The binder covers a surface made mostly of loops on a Zn-ribbon domain-containing OB-fold protein from Hyphomicrobiales. The site takes in a charged stretch near the N-terminus, the strand and loop that follow, and another loop near the C-terminus. All structures and binding outcomes here come from computation, and none has been measured.

Target: MPGKINLRDLEPMRPGLFEFDTEGRPIALVGGRCPSCGQITFPKRAACGKCPLDAGPDRHVLSTKGEIYSATVVHVPSGLGHAAPYAYGYVDLPADDARIFAPLFGLEGQAWRPGQKVKLVFAKIDAKALPDLLGYGFAPEEEVAQ

Starting antibody Fv: VH: QVQLTESGPGLVAPSQSLSITCTVSGFPLTEARIHWVRQPPGKGLEWLVVIFYGDGADYNSALKSRLSISKDNSKSQVFLKMNSLQTDDTAMYYCARGRTMDYWGQGTTLTVSS VL: DIELTQSPATLSVTPGDSVSLSCRASQSVDILLHWYQQKSHESPRLLIKYADTLMSGIPSRFSGSGSGTDFTLSINSVETEDFGMYFCQQNKDFPRTFGGGTKLEIK

Structure prediction before any mutation:
Amino acid sequence: MPGKINLRDLEPMRPGLFEFDTEGRPIALVGGRCPSCGQITFPKRAACGKCPLDAGPDRHVLSTKGEIYSATVVHVPSGLGHAAPYAYGYVDLPADDARIFAPLFGLEGQAWRPGQKVKLVFAKIDAKALPDLLGYGFAPEEEVAQ
Amino acid sequence: QVQLTESGPGLVAPSQSLSITCTVSGFPLTEARIHWVRQPPGKGLEWLVVIFYGDGADYNSALKSRLSISKDNSKSQVFLKMNSLQTDDTAMYYCARGRTMDYWGQGTTLTVSS
Amino acid sequence: DIELTQSPATLSVTPGDSVSLSCRASQSVDILLHWYQQKSHESPRLLIKYADTLMSGIPSRFSGSGSGTDFTLSINSVETEDFGMYFCQQNKDFPRTFGGGTKLEIK
Repeated sequence: MPGKINLRDLEPMRPGLFEFDTEGRPIALVGGRCPSCGQITFPKRAACGKCPLDAGPDRHVLSTKGEIYSATVVHVPSGLGHAAPYAYGYVDLPADDARIFAPLFGLEGQAWRPGQKVKLVFAKIDAKALPDLLGYGFAPEEEVAQ
Repeated sequence: QVQLTESGPGLVAPSQSLSITCTVSGFPLTEARIHWVRQPPGKGLEWLVVIFYGDGADYNSALKSRLSISKDNSKSQVFLKMNSLQTDDTAMYYCARGRTMDYWGQGTTLTVSS
Repeated sequence: DIELTQSPATLSVTPGDSVSLSCRASQSVDILLHWYQQKSHESPRLLIKYADTLMSGIPSRFSGSGSGTDFTLSINSVETEDFGMYFCQQNKDFPRTFGGGTKLEIK
């Protein structure tokens, strides 16, 4: 059934960015958690933003459900070949007490609403130099049972 | 320093089983995939199997019934087993890293002979 | 299975010559075609990934081109260390497949 992309055969866009299941499919994003103050960031940083003398964050698997904090729809093609329109935004991850910047999919140029429920999705990135690149973003959480 | 090193029995009788190990260093197996590829003497390259970031694998369909692959992430080792060996399984066996096979081990020779 | 046909099987040249090696796929592999060099008694070495992206440490006299079914590896001004086998490999689909190879040898 070719309706699904074989996500385990895609190359991660950045090492250490993804958590994988036992079959090798991506299931979550990996950020950092400061062992001193508990701050969670994505991507994982070399140092805590609140504790600049900290030894560096521990590996932290992020939750997959979020809420739109803000979003921007871009109406010009990207330098990476993304067809307009496409969207980016900040997504709050309440379970992690964290806010991350991410691509947004599924509304095709329509406006995103603050507080809108979203879920993590994985997708192939169409980049000429790396046509087998594994990417991520957030899409509307389905409200109709399928 | 990315390194891959194959080790195996060298000589095996027909109908027996092959067990070979790829030991890696310089990267975690949790963030890489490992292929096995063989090369009969004087011949080209034949892809056998890949193991992904987890334990999932895809096998060359012509050999699937005789192959199994597994790994131990904590020991940085990948294991290939092949059953029912025949003389035409005689080859150099390589492990290679990544979707594009950017690093290869030096190979281990398997000779299948009575 | 996607079959890769390499030609010529053998290419005899003098150092300083410029050469092109062909790899043809039985169906489109987009740009998911990669080139390896194998010298006598050595493991394969990745030269070019994704049809045209030269790997770090590979001399600039090597280049790749093509997409779909027709791919070329070019070597400008062959040097003595370039002699050996050259293989193409596709990773568009499973099983992964290699071409039969082109032997680059001294005339």

Binder residues carry HC or LC for the heavy or light chain, and unprefixed residues belong to the target. Numbering runs sequentially along each chain and follows no antibody scheme.

At the start, HC Arg33, HC Arg99 and LC Arg96 form salt bridges with target Asp9, while HC Asp58 pairs with Arg8. CDR-H2 lies against Phe20 and Thr22, and the light chain covers Pro131 and Asp132.

## Trial 1: CDR-H2

HC Phe52Tyr/Asp55Val/Gly56Ala is expected to be a stronger binder than the start and becomes the incumbent, the design that further replacements build on. HC Tyr52 keeps the ring's contact with Arg8 and also reaches Asp9. HC positions 55 and 56 trade backbone hydrogen bonds with Thr22 for packing against Thr22 and Glu23, and HC Arg33 loses its bond to the Arg8 backbone. The added packing may outweigh these losses, though no single replacement can take the credit.

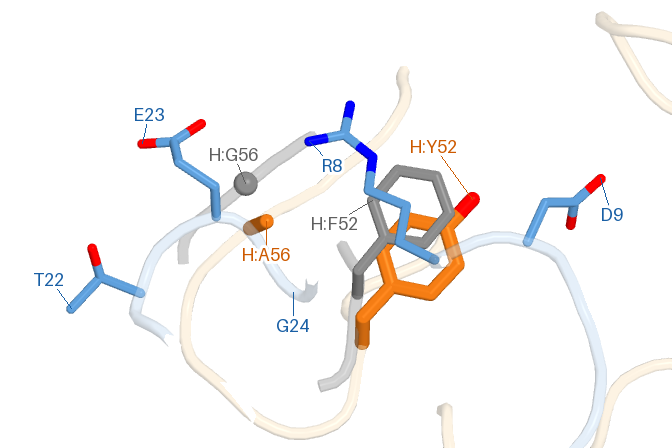
HC Phe52Tyr/Gly56Ala near Arg8, Asp9, Thr22 and Glu23, with old side chains gray, new ones orange and target residues blue. Throughout, dashed lines are the polar contacts of just the one model drawn; only those that persist from model to model count as bonds in the text.

## Trial 2: Three loops

With HC Glu31Asp/Ala57Gly and LC Phe94Leu, the prediction is a far weaker binder. In the incumbent, HC Glu31 rests against Pro15 and Gly16, the HC Ala57 backbone hydrogen-bonds to Arg8, and LC Phe94 contacts Asp9. The variant cannot be placed reliably, so poorer packing and a looser backbone are only possible explanations.

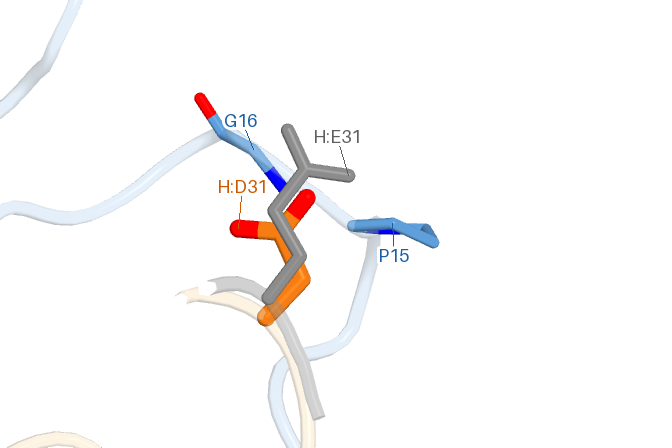
HC Glu31Asp beside Pro15 and Gly16.

## Trial 3: CDR-H1 and CDR-L1

HC Glu31Gln with LC Leu32Arg is expected to bind more strongly, and both are carried forward. The leucine merely lies against Asp132, whereas the arginine forms a salt bridge with it, despite the nearby positive charge of Lys124. HC Gln31 only grazes the target, and HC Tyr53 loses a hydrogen bond to Glu11, so the new charge pair is the likelier source of the gain.

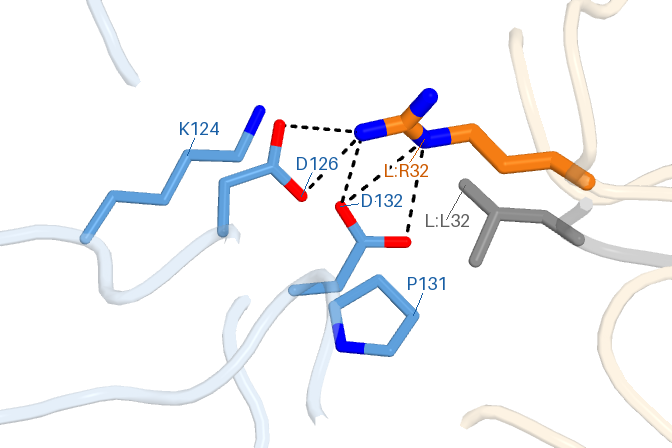
LC Leu32Arg among Lys124, Asp126, Pro131 and Asp132.

## Trial 4: CDR-H2 and CDR-L1

HC Tyr53Pro with LC Arg32Lys gives a weaker predicted binder. The lysine preserves the Asp132 salt bridge, but the proline touches only Phe20, where tyrosine spans Pro12 and Phe20. HC Ala56 also leaves Arg8. Losing the broad aromatic ring plausibly costs more than new contacts at Gly16 and Leu130 return.

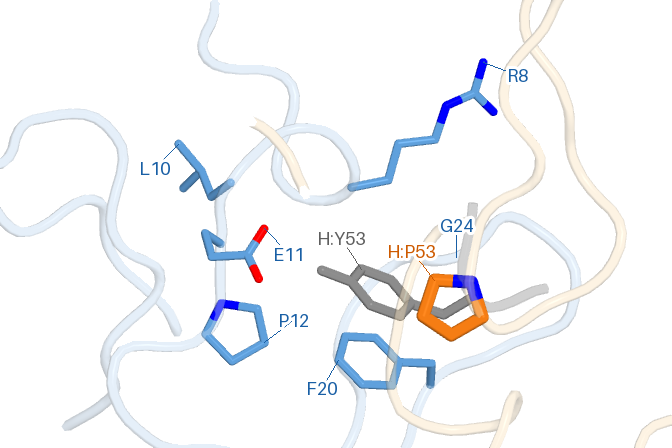
HC Tyr53Pro near Pro12 and Phe20.

## Trial 5: CDR-H1 and CDR-H2

HC Thr30Pro/Arg33Glu/Asp58Glu is expected to be a much weaker binder. In the incumbent, HC Arg33 pairs with Asp9 and Glu11 and hydrogen-bonds to the Asp9 and Leu10 backbone. HC Asp58 pairs with Arg8, and HC Thr30 just brushes Phe20. A glutamate facing the target's acids would probably be repelled, but the variant has no trustworthy pose to confirm it.

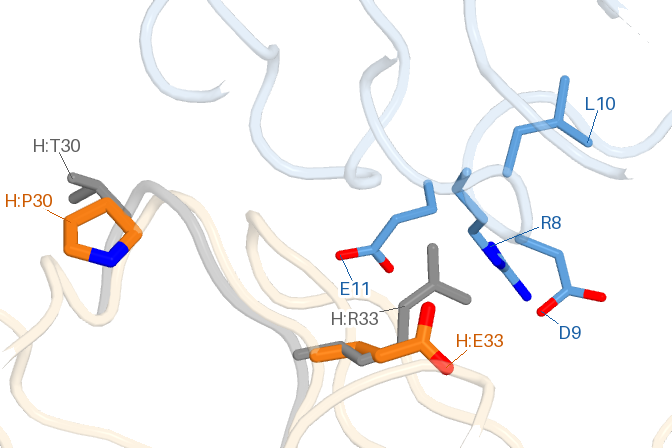
HC Thr30Pro/Arg33Glu laid onto the earlier design's pose, with Arg8, Asp9, Leu10 and Glu11.

## Trial 6: CDR-L1 and CDR-L2

For LC Ile31Leu/Arg32Lys/Tyr50Phe, expected binding is far weaker. The incumbent's LC Ile31 and LC Tyr50 both lean on Pro131, next to the salt bridge from LC Arg32 to Asp132. These conservative replacements may together spoil the fit around that loop, although the variant's placement is too uncertain to tell.

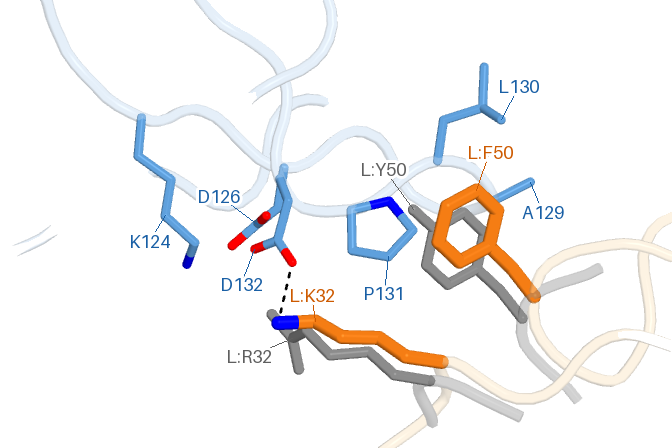
LC Arg32Lys/Tyr50Phe near Leu130, Pro131 and Asp132.

## Trial 7: Two arginines

HC Arg33Leu with LC Arg96Lys is also predicted to be a far weaker binder. Both original arginines form salt bridges with Asp9. Leucine removes a charge and lysine offers fewer hydrogen-bonding options, so disturbing both partners together may be the problem. Without a dependable pose, the blame cannot be divided.

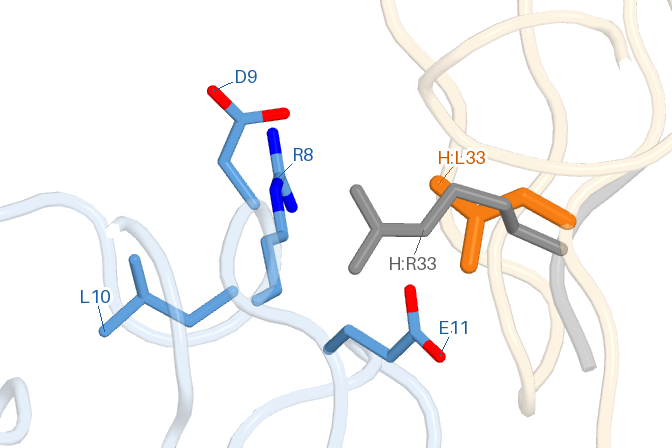
HC Arg33Leu with Arg8, Asp9, Leu10 and Glu11.

## Trial 8: CDR-H3 and CDR-L1

Combining HC Arg99Lys/Met101Phe with LC Arg32Leu yields a much weaker expected binder. HC Lys99 keeps the salt bridges to Asp9 and Asp132 but loses a backbone hydrogen bond to Glu11. LC Leu32 gives up its position's salt bridge and hardly reaches Asp132, and HC Ala56 leaves Arg8. HC position 101 has no lasting target contact either way, so any effect of the bulkier ring is presumably indirect.

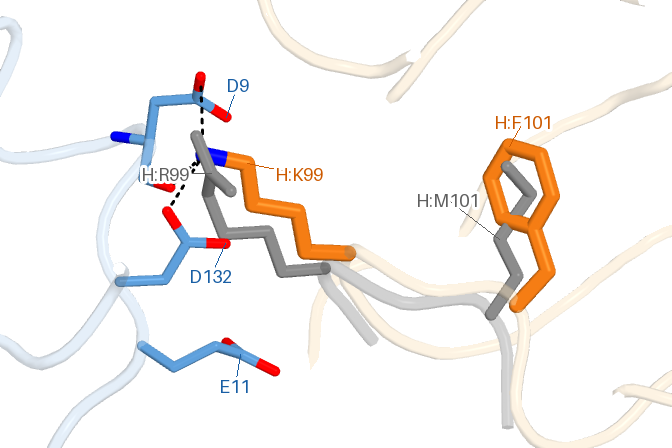
HC Arg99Lys/Met101Phe with Asp9, Glu11 and Asp132.

## Trial 9: Two larger side chains

HC Ala32Tyr with LC Val29Ile is expected to be a stronger binder and becomes the incumbent. The tyrosine reaches Pro15, whereas alanine makes no steady contact. LC position 29 stays off the target. Aromatic rings sit well against proline, which makes the new contact a reasonable, though unisolated, explanation.

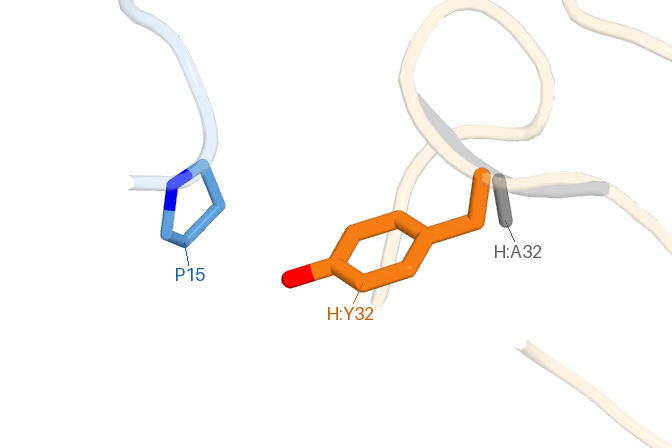
HC Ala32Tyr beside Pro15.

## Trial 10: Charges in CDR-H2

HC Tyr53Arg/Asp58Ala makes a far weaker binder in the prediction. HC Arg53 looks well accommodated, keeping Phe20 and adding a salt bridge to Glu11. However, HC Ala58 cannot pair with Arg8, and LC Phe94 loses Asp9. Removing the acidic partner of Arg8 while adding positive charge nearby may explain the drop.

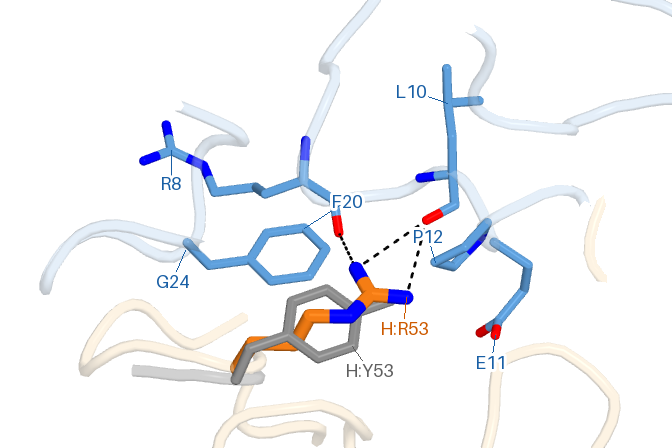
HC Tyr53Arg near Arg8, Glu11, Pro12 and Phe20.

## Trial 11: CDR-H3 and CDR-L1 revisited

HC Gly98Ser/Arg99Lys with LC Arg32Leu leaves expected binding about unchanged, so the incumbent stays. HC Lys99 holds Asp9 and the backbone bond to Glu11, which HC Ser98, like the glycine, only skims. LC Leu32 rests against Asp132, but both salt bridges to that residue disappear. Since trial 8 shares the lysine and leucine, HC Met101Phe becomes the main suspect there, although the backgrounds differ.

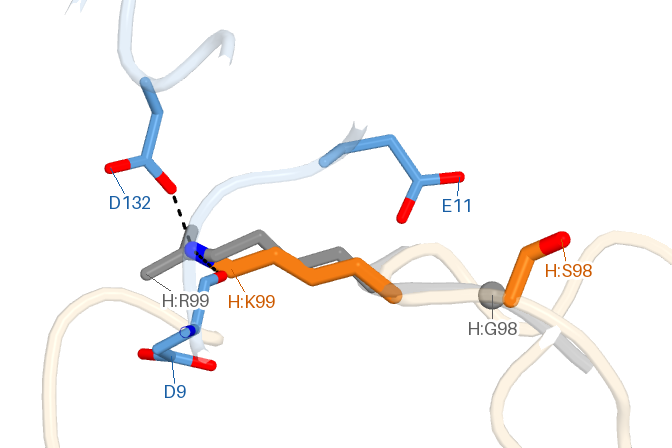
HC Gly98Ser/Arg99Lys with Asp9, Glu11 and Asp132.

## Trial 12: CDR-H1

HC Pro28Leu/Ile34Val is expected to bind about as well as the incumbent and is not kept. Neither position steadily touches the target before or after, and a new contact between HC Gln31 and Gly16 brings no evident benefit.

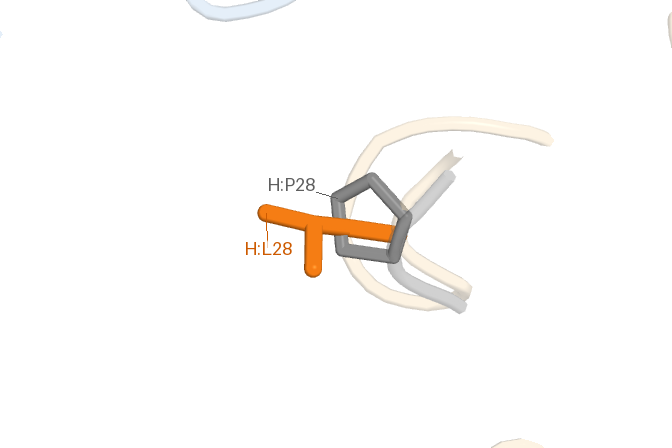
HC Pro28Leu, with no target residue close enough to draw.

## Trial 13: CDR-H1 and CDR-L2

With HC Arg33Met and LC Thr53Val, predicted binding is roughly level, and the incumbent remains. Methionine stays against Asp9 but loses all of the arginine's salt bridges and hydrogen bonds to the target. New packing may compensate: LC Val53 settles against Ala129, HC Tyr52 against Asp9 and HC Gln31 against Gly16. Loss of the HC Arg33 charge alone therefore seems insufficient to explain trials 5 and 7.

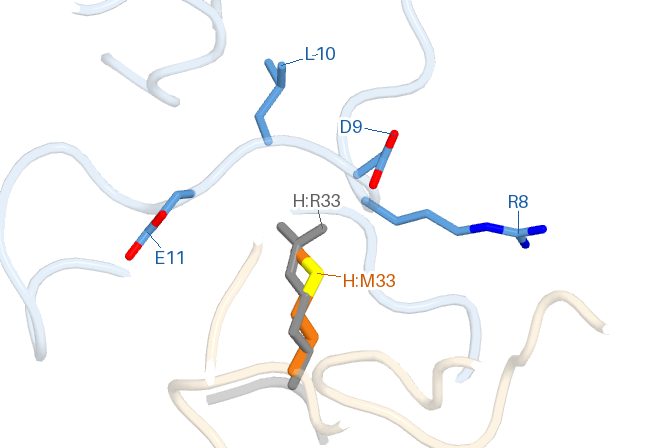
HC Arg33Met with Arg8, Asp9, Leu10 and Glu11.

## Trial 14: Two glycines and CDR-L2

HC Gly54Thr/Gly98Ser with LC Thr53Val is expected to be a stronger binder, and all three are adopted. Where glycine scarcely meets the target, HC Thr54 contacts Phe20 and hydrogen-bonds to the Asp21 backbone. LC Val53 closes on Ala129, while HC Ser98 remains marginal. Elsewhere, some hydrogen bonds to the target backbone give way to packing. The serine and valine also appear in neutral trials, which points to the threonine without isolating it.

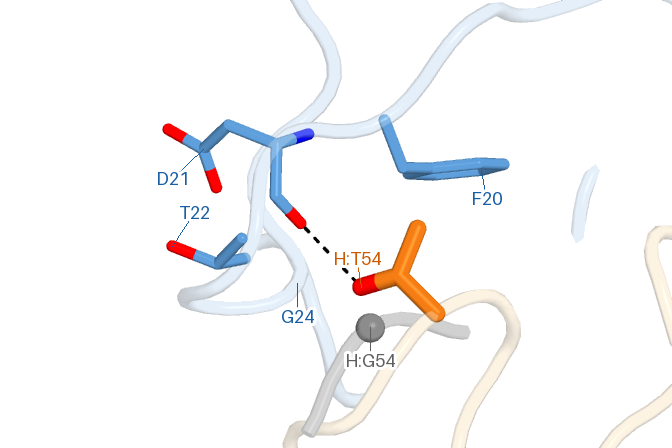
HC Gly54Thr near Phe20, Asp21, Thr22 and Gly24.

## Trial 15: Light-chain charges

LC Met55Glu/Lys92Asp produces no clear change in expected binding and is set aside. Neither position engages the target steadily in either form. HC Tyr52 loses Asp9 and HC Ala56 loses Arg8, apparently at little cost.

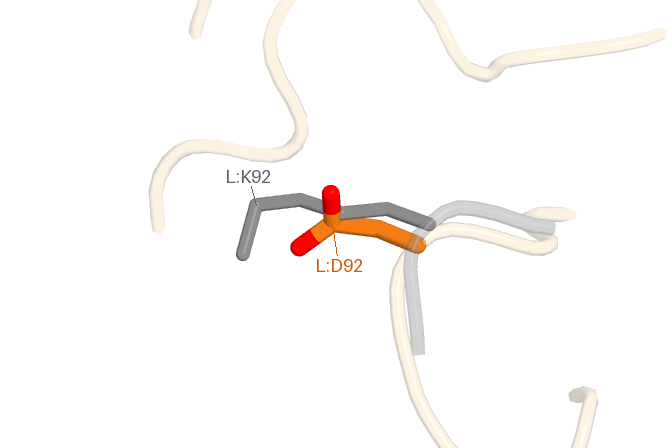
LC Lys92Asp, with no target residue close enough to draw.

## What the predictions favor

The best design is the incumbent from trial 14, expected to be a far stronger binder than the start, with a confidently modelled interface. It carries HC Glu31Gln/Ala32Tyr/Phe52Tyr/Gly54Thr/Asp55Val/Gly56Ala/Gly98Ser and LC Val29Ile/Leu32Arg/Thr53Val.

Final design: VH: QVQLTESGPGLVAPSQSLSITCTVSGFPLTQYRIHWVRQPPGKGLEWLVVIYYTVAADYNSALKSRLSISKDNSKSQVFLKMNSLQTDDTAMYYCARSRTMDYWGQGTTLTVSS VL: DIELTQSPATLSVTPGDSVSLSCRASQSIDIRLHWYQQKSHESPRLLIKYADVLMSGIPSRFSGSGSGTDFTLSINSVETEDFGMYFCQQNKDFPRTFGGGTKLEIK

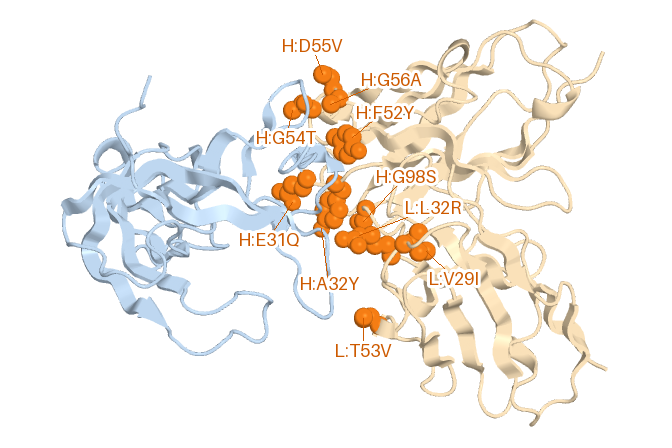
The final complex, with the target pale blue, the binder pale orange and side chains that differ from the start as orange spheres.

The predictions favor a charge-matched center: HC Arg33, HC Arg99 and LC Arg96 around Asp9, HC Asp58 opposite Arg8, and LC Arg32 by Asp132. There is some latitude, since methionine at HC 33, or lysine at HC 99 with leucine at LC 32, is tolerated in certain combinations.

Around that center, they favor close packing. Aromatic rings suit HC 32, 52 and 53, facing Pro15, Arg8 and Phe20 respectively. Threonine at HC 54 adds a bond to the Asp21 backbone, and small nonpolar side chains suit HC 55, HC 56 and LC 53. LC Ile31 and LC Tyr50 cover Pro131, and LC Phe94 lies against Asp9.

Because every trial combines replacements, the cautions are inferences. The predictions argue against an acid at HC 33, leaving Arg8 without its acidic partner, proline at HC 53, phenylalanine at HC 101, and altering several side chains at once around Asp9 or Pro131.